Q: A lone glutamate is the only charged residue in this otherwise polar and hydrophobic site. The target is a MoaD/ThiS family protein from Bacillaceae, and the binder is a nanobody, numbered sequentially along its chain.

Target: MSVQITFSGSLVNQSTPEVWNVLEEEFESVILLLKKEKPSLYKKIIDSNGNFRSFVGVYLNGTQLEGHFKDIKLRQNDEVLFIGSVAGG

Starting nanobody: QVQLQESGGGLVQAGGSLRLSCTTSGLTSSIYAVSWFRQAPGEEREFVGAIFVRYNIPDYADSVKGRFTISRDNAKNTFYLQMNSLKTEDTAVYYCAAILGNSPVLFGQKFYWGQGTQVTVSS

Here is the predicted structure of the unmutated complex.
């Protein structure tokens, strides 16, 4: 039972997308885990004010999130997707 | 558990178009994403794009954005890479790869790779 978190290849400067499977989390807990485990990737996604950077697309179960995440709850089998190049495309 | 086979590669003039196919078989209902990669001789494998299957969300590398489109045909278990406005720099072996959902590891993921198909863009 887990939440699947995907960081698409456009974000991770790697040859492949990065996928995490984490135990039940609030969305904010996922962001804290990201900050702890992958600080460079965190800085690509989160600005100095703690908001999503404008060029990052963030999706929860296919629905795009609008820049704040502190009240968002995650359930078992939820899917979170981060995409780095949403401009124009 | 999942097998992938690319097809549709070949020789094409610069400015032309080509559509690659990635046919999937096996545990196809477990596919979370299909990604396209390419590798030119002497180069590292490069991300081209992906489609996140459940919600039909695409992602593209900057070098191909606006020229390449990923799509799928559910009835045929097939994913497509439509390549338009081709450049000589697009010459490479193109691979598709699948990522299955339910991964047992906390970090990282296993990819299932196709064999690759050659695309050659001539001037």
């Amino acid at each position: 039972m887990s939440v699947q978190i995907t960081f698409s290849g456009s974000l991770v400067n790697q040859s492949t997308p990065e996928v995490w499977n984490v135990l039940e989390e609030e969305f904010e807990s996922v962001i804290l885990l990201l900050k702890k485990e992958k600080p460079s990737l965190y800085k690509k996604i989160i600005d100095s004010n703690g908001n999503f950077r404008s060029f990052v697309g963030v999706y929860l179960n296919g629905t795009q999130l609008e820049g704040h995440f502190k009240d968002i709850k995650l359930r078992q089998n939820d899917e979170v997707l981060f995409i780095g190049s949403v401009a124009g495309g | 558990q999942v097998q992938l086979q690319e097809s549709g590669g070949g020789l094409v003039q610069a400015g032309g178009s080509l559509r690659l196919s990635c046919t999937t078989s096996g545990l196809t209902s477990s596919i979370y994403a299909v990604s396209w990669f390419r590798q030119a001789p002497g180069e590292e494998r490069e991300f081209v794009g992906a489609i996140f299957v459940r919600y039909n969300i695409p992602d593209y590398a900057d070098s191909v954005k606006g020229r390449f489109t990923i799509s799928r045909d559910n009835a045929k278990n097939t994913f497509y890479l439509q390549m338009n406005s081709l450049k000589t720099e697009d010459t490479a072996v193109y691979y598709c790869a699948a990522i299955l959902g339910n991964s047992p590891v906390l970090f990282g993921q296993k990819f299932y790779w196709g064999q690759g198909t050659q695309v050659t863009v001539s001037s």

What kind of evidence is there?

A: Every structure and change in binding here is computed, not measured. Each round is compared with the current lead, initially the starting nanobody.

Q: The first round is F52W+Y55M+Q109N. In CDR2, Phe52 rests on target Thr6, Ser8 and Leu81, while Tyr55 touches target Asn61 and Gly62 and hydrogen-bonds to that glutamate, Glu79. CDR3's Gln109 meets target Val19. Is recognition compromised?

A: Yes, predicted recognition is worse, and no reliable pose emerges. Tryptophan may crowd the site and methionine lacks tyrosine's hydroxyl, but no single substitution can be blamed.

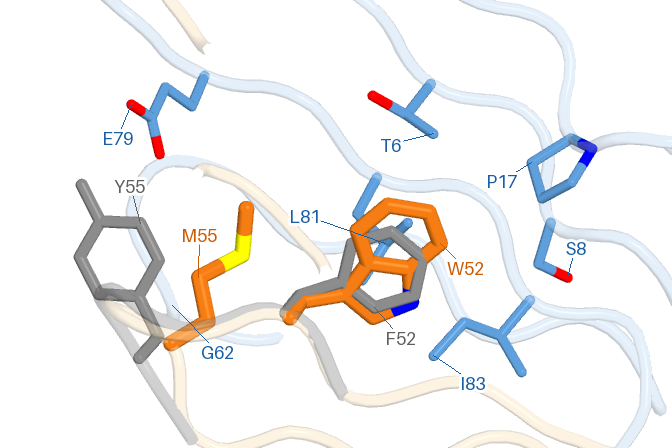
F52W and Y55M near target Thr6, Ser8, Glu79 and Leu81, with old side chains gray, new ones orange and target residues blue. Throughout, dashed lines are the polar contacts of just the one model drawn; the discussion ignores those that don't recur across predictions.

Q: Next is A33E+L106I+G108P. CDR1's Ala33 has no stable contact. In CDR3, Leu106 lies against target Asn21 with a backbone hydrogen bond, and Gly108 grazes target Val19. Does binding improve on the current lead?

A: Yes, predicted binding improves greatly, and this becomes the current lead. None of the new residues holds a steady contact, but the pose shifts: framework Phe37 gains target Gln14, framework Phe47 touches target Asn13 and hydrogen-bonds to it through its backbone, and binder Tyr32 leaves target Glu79. Reshaped loops may seat the framework better, though the credit belongs to the set.

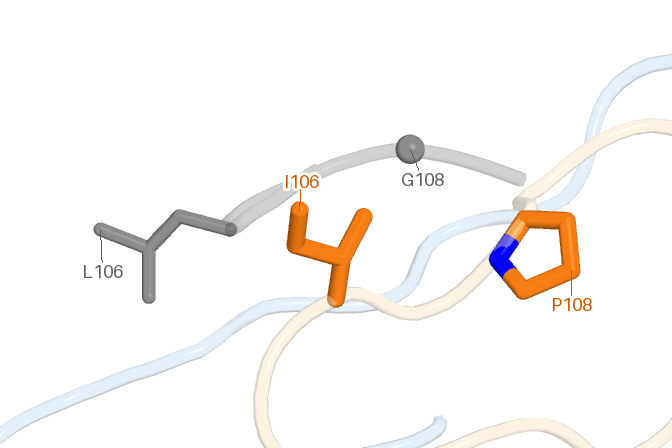
L106I and G108P with the binders superposed, and no target residue near enough to draw.

Q: In I57F+I99V+F107S, CDR2's Ile57 starts against target Tyr59 and Leu81. In CDR3, Ile99 touches target Pro17, and Phe107 target Gln4 and Asn21. Is this likely to hurt the interaction?

A: Yes, it likely hurts badly, leaving no dependable pose. Added bulk at 57 or lost hydrophobic surface in CDR3 could be responsible.

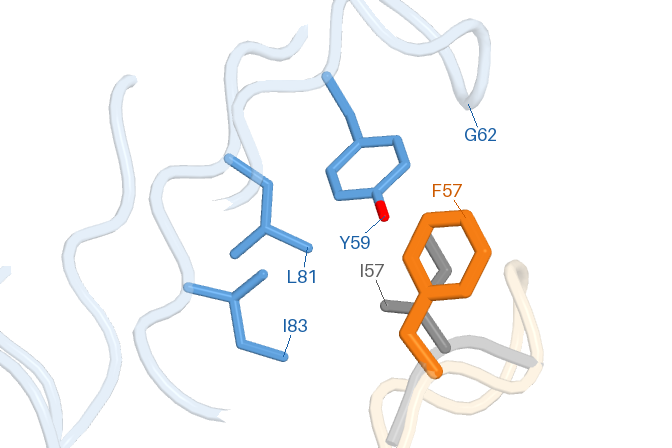
I57F beside target Tyr59, Leu81 and Ile83.

Q: What is the verdict on Y32M+I57L+F111E: help, hindrance or neither? CDR1's Tyr32 hydrogen-bonds to target Thr6, Ile57 meets target Tyr59 and Leu81, and CDR3's Phe111 covers target Ser15, Thr16 and Pro17.

A: A large predicted hindrance, with the pose uncertain. Removing a hydroxyl, changing the branching at 57 and replacing a ring with a charge are all plausible costs.

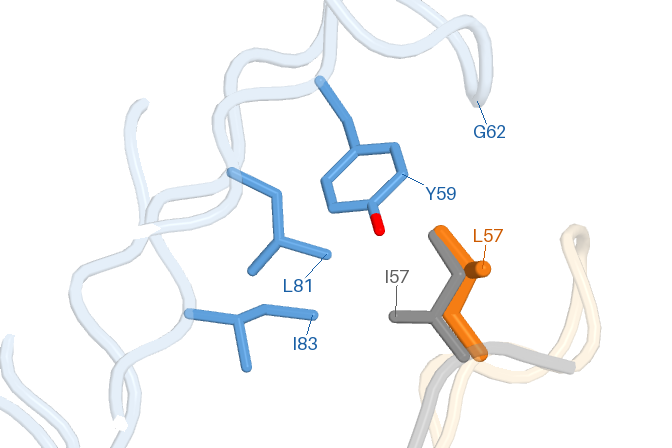
I57L beside target Tyr59, Leu81 and Ile83.

Q: Should I worry about F52L+D59N+P104R? Phe52 now spans target Thr6, Ser8, Leu81 and Ile83. CDR2's Asp59 hydrogen-bonds to target Ser8, Ser10 and the Gly9 and Ser10 backbone, and CDR3's Pro104 touches target Asn77.

A: Yes, binding is predicted to worsen sharply, and no clear pose forms. Asparagine swaps an accepting oxygen for a donor group, which may disrupt that network, but the other substitutions could matter too.

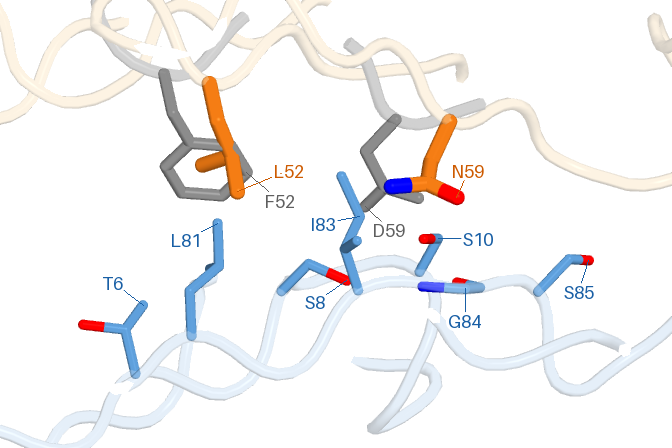
D59N and F52L near target Ser8, Ser10, Leu81 and Ile83.

Q: Does I99V alone, at the contact with target Pro17, compromise recognition?

A: Yes, predicted recognition is worse. Val99 still reaches target Pro17, but with one carbon fewer it probably fits less snugly.

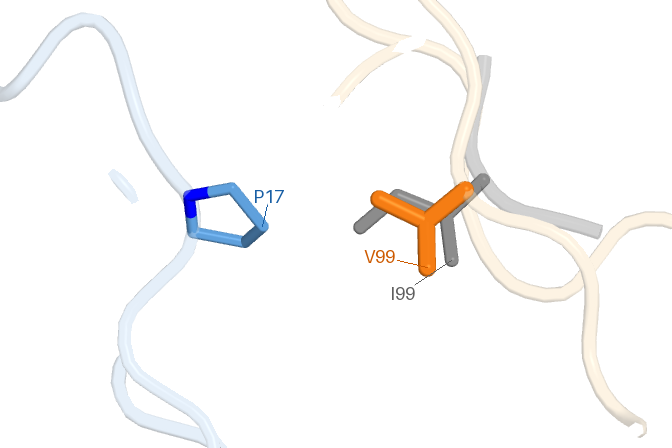
I99V beside target Pro17.

Q: R54F+I57F+F111E changes CDR2's Arg54, salt-bridged to target Glu79, along with Ile57 on target Tyr59 and Leu81, and Phe111 on target Ser15 through Pro17. Does it outdo the current lead?

A: No, predicted binding declines steeply, without a trustworthy pose. Phenylalanine cannot form the salt bridge, though the other substitutions also appear in earlier losing sets.

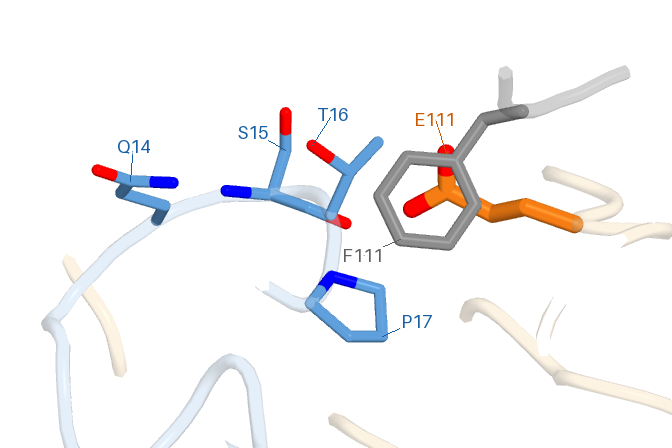
F111E beside target Ser15, Thr16 and Pro17.

Q: Is I57D+I99W+F111T likely to hurt? Ile57 sits on target Tyr59 and Leu81, Ile99 on target Pro17, and Phe111 along target Ser15 through Pro17.

A: Yes, it likely does great harm, and the pose is unresolved. Aspartate would be costly to bury against hydrophobic residues, while tryptophan and threonine may fit poorly around the target's proline.

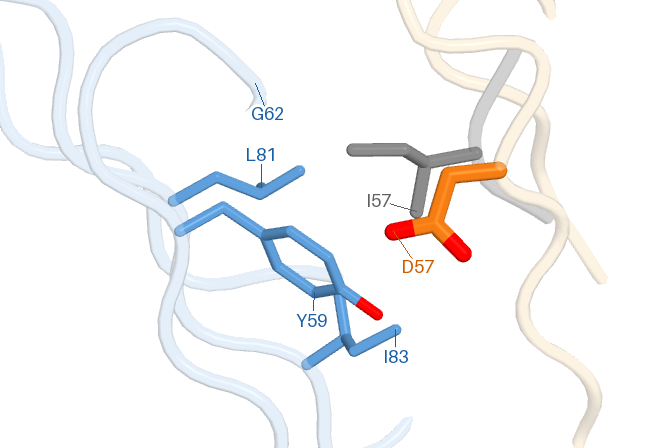
I57D overlaid on the earlier pose, near target Tyr59, Leu81 and Ile83.

Q: And the verdict on P104G, where the proline touches target Asn77?

A: A predicted help, making it the current lead. Gly104 has no lasting contact, so contacts do not explain the gain. Its flexibility may let CDR3 settle more comfortably.

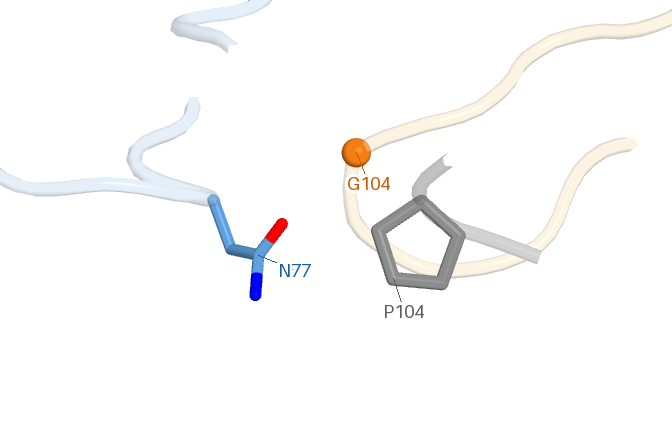
P104G near target Asn77.

Q: Is F52I+R54K+I99V cause for concern? Phe52 covers target Thr6, Ser8, Leu81 and Ile83, Arg54 pairs with target Glu79, and Ile99 meets target Pro17.

A: Yes, binding is predicted to fall heavily, with no credible pose. Lysine keeps the charge but changes reach and geometry. I99V is already unfavorable alone, and losing the ring at 52 may add to that.

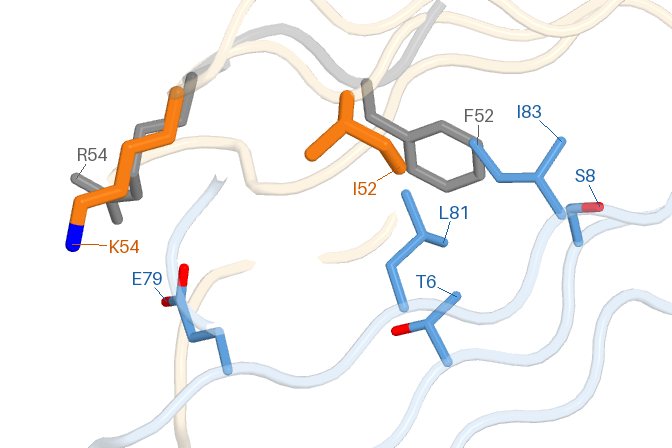
F52I and R54K near target Thr6, Glu79, Leu81 and Ile83.

Q: Asp59 touches target Ile83 and hydrogen-bonds to target Ser8, Gly9, Ser10 and now Ser85. Does D59Q compromise recognition?

A: Yes, severely in the prediction, and no firm pose remains. These hydroxyls and backbone groups seem to need a short carboxylate, whereas glutamine is longer and neutral.

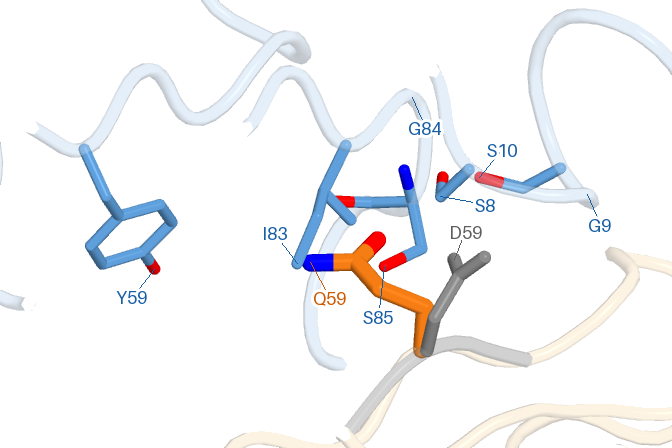
D59Q overlaid on the earlier pose, near target Ser8, Gly9, Ser10 and Ser85.

Q: With Y55A+V105R+Q109Y, the old contacts are Tyr55 with target Asn61, Gly62 and Glu79, CDR3's Val105 faintly with target Gln4, and Gln109 with target Val19. Is binding better than the current lead's?

A: No, predicted binding is far weaker and the pose indeterminate. Alanine gives up the ring and its hydrogen bond, and the larger CDR3 side chains may disturb the loop.

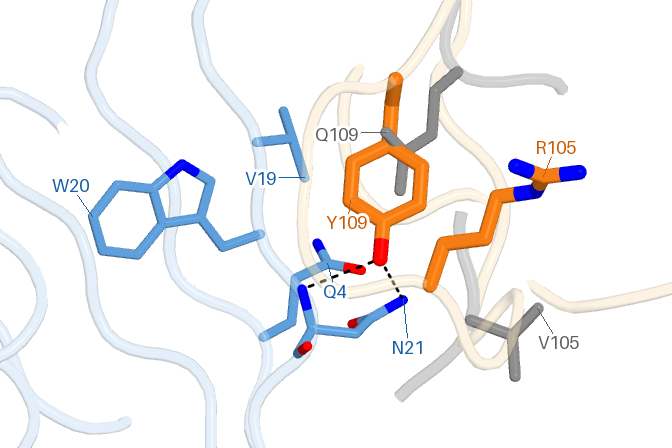
Q109Y and V105R near target Gln4, Val19, Trp20 and Asn21.

Q: Is F52I by itself likely to hurt, where the ring lies over target Thr6, Ser8, Leu81 and Ile83?

A: Yes, it likely hurts greatly, yielding no reliable pose. Hydrophobicity alone seems insufficient. A flat ring of this size probably fits best, consistent with the losing sets containing leucine or tryptophan here.

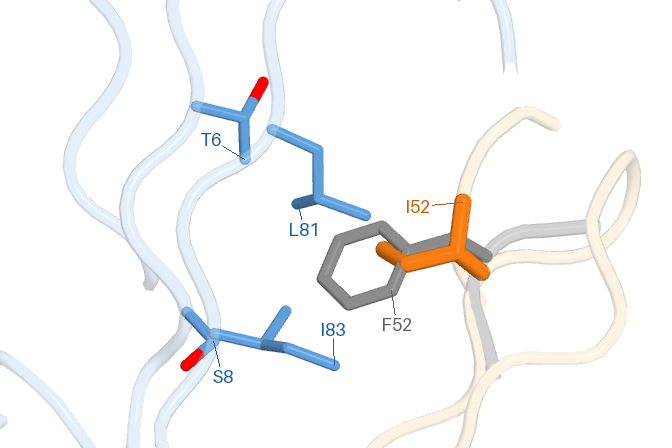
F52I beside target Thr6, Ser8, Leu81 and Ile83.

Q: Val105 only brushes target Gln4. Is V105S a help, a hindrance or neither?

A: A major predicted hindrance, with no dependable pose. So faint a contact does not explain it. Valine may support the shape of CDR3.

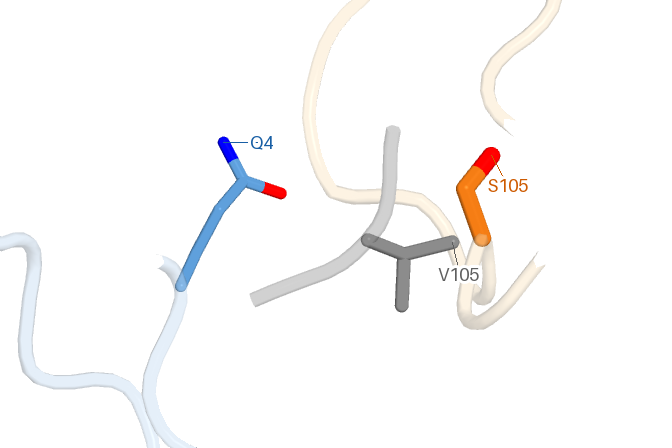
V105S near target Gln4.

Q: Could F111Y wreck binding? The phenylalanine lies along target Ser15, Thr16 and Pro17.

A: No, predicted binding is about the same, and the current lead stays. Tyr111 keeps those contacts, suggesting room for a hydroxyl. Elsewhere, binder Tyr32 loses its hydrogen bond to target Thr6, and Phe52 its contact there.

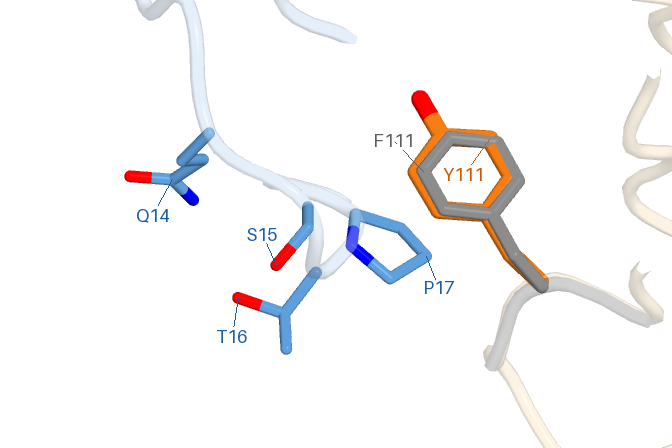
F111Y beside target Ser15, Thr16 and Pro17.

Q: CDR2's Pro58 just skims target Ile83 and Ser85. Does P58W compromise recognition?

A: No, predicted recognition is essentially unaffected, so it is not carried forward. Trp58 only grazes target Ile83 and probably points mostly away. Binder Tyr32 loses its hydrogen bond to target Thr6, and Phe37 leaves target Gln14 and Ser15.

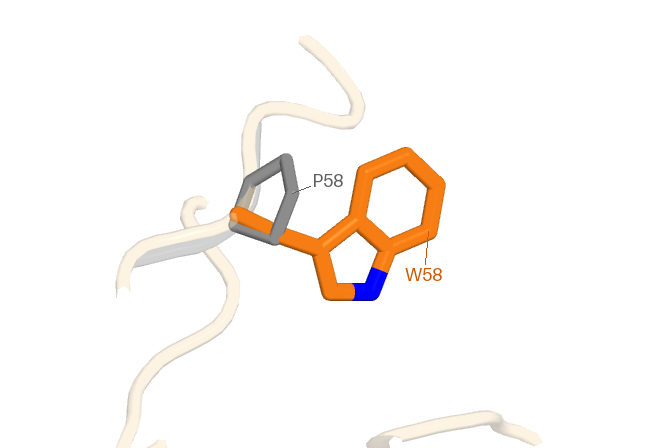
P58W, with no target residue near enough to draw.

Q: In Y55Q+I57R+D59E, Tyr55 starts bonded to target Glu79, Ile57 against target Tyr59 and Leu81, and Asp59 among the target's serines. Does binding improve over the current lead?

A: No, predicted binding drops a long way, with no clear pose. Glutamate may be too long, as glutamine may be there, but the lost ring and the charge at 57 prevent separating the causes.

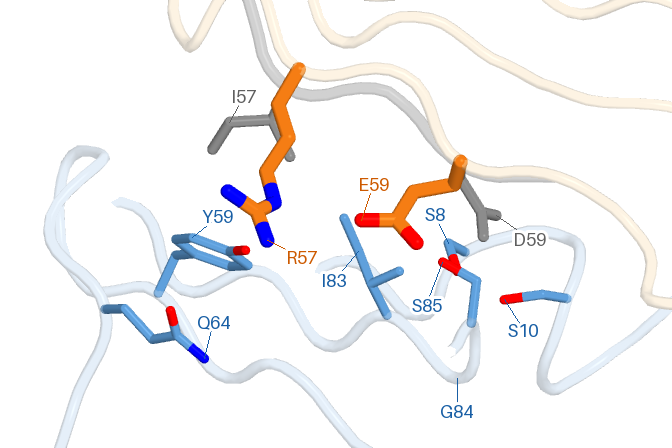
D59E and I57R overlaid on the earlier pose, near target Ser8, Ser10, Tyr59 and Ile83.

Q: Which design comes out best?

A: The one carrying A33E+L106I+G108P and P104G. Its predicted binding is far better than the start's, with moderate confidence in the interface.

Final nanobody: QVQLQESGGGLVQAGGSLRLSCTTSGLTSSIYEVSWFRQAPGEEREFVGAIFVRYNIPDYADSVKGRFTISRDNAKNTFYLQMNSLKTEDTAVYYCAAILGNSGVIFPQKFYWGQGTQVTVSS

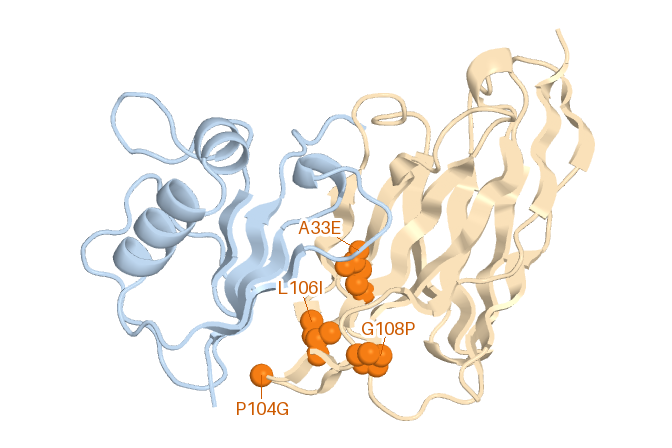
The whole final complex, with the target pale blue, the binder pale orange and side chains differing from the start as orange spheres.

Q: What does this target want from a binder?

A: The predictions favor Phe52 over the target's Thr6, Ser8, Leu81 and Ile83, and a short, acidic Asp59 among its serines. Around target Pro17, they favor isoleucine over valine at binder position 99 and accept phenylalanine or tyrosine at 111.

They also support keeping the binder's Arg54 and Tyr55 on target Glu79 and a hydrophobic Ile57 on target Tyr59 and Leu81, although these change only in combinations. Framework Phe37, Phe47 and Trp113 add packing along the target, mainly around Asn13 to Ser15.

The predicted gains come from positions left without steady contacts, mostly in CDR3, so loop shape appears to matter. The predictions argue against shrinking the central hydrophobic side chains, swapping Asp59 for a longer, neutral residue, or assuming that a lightly touching residue such as Val105 is free to change.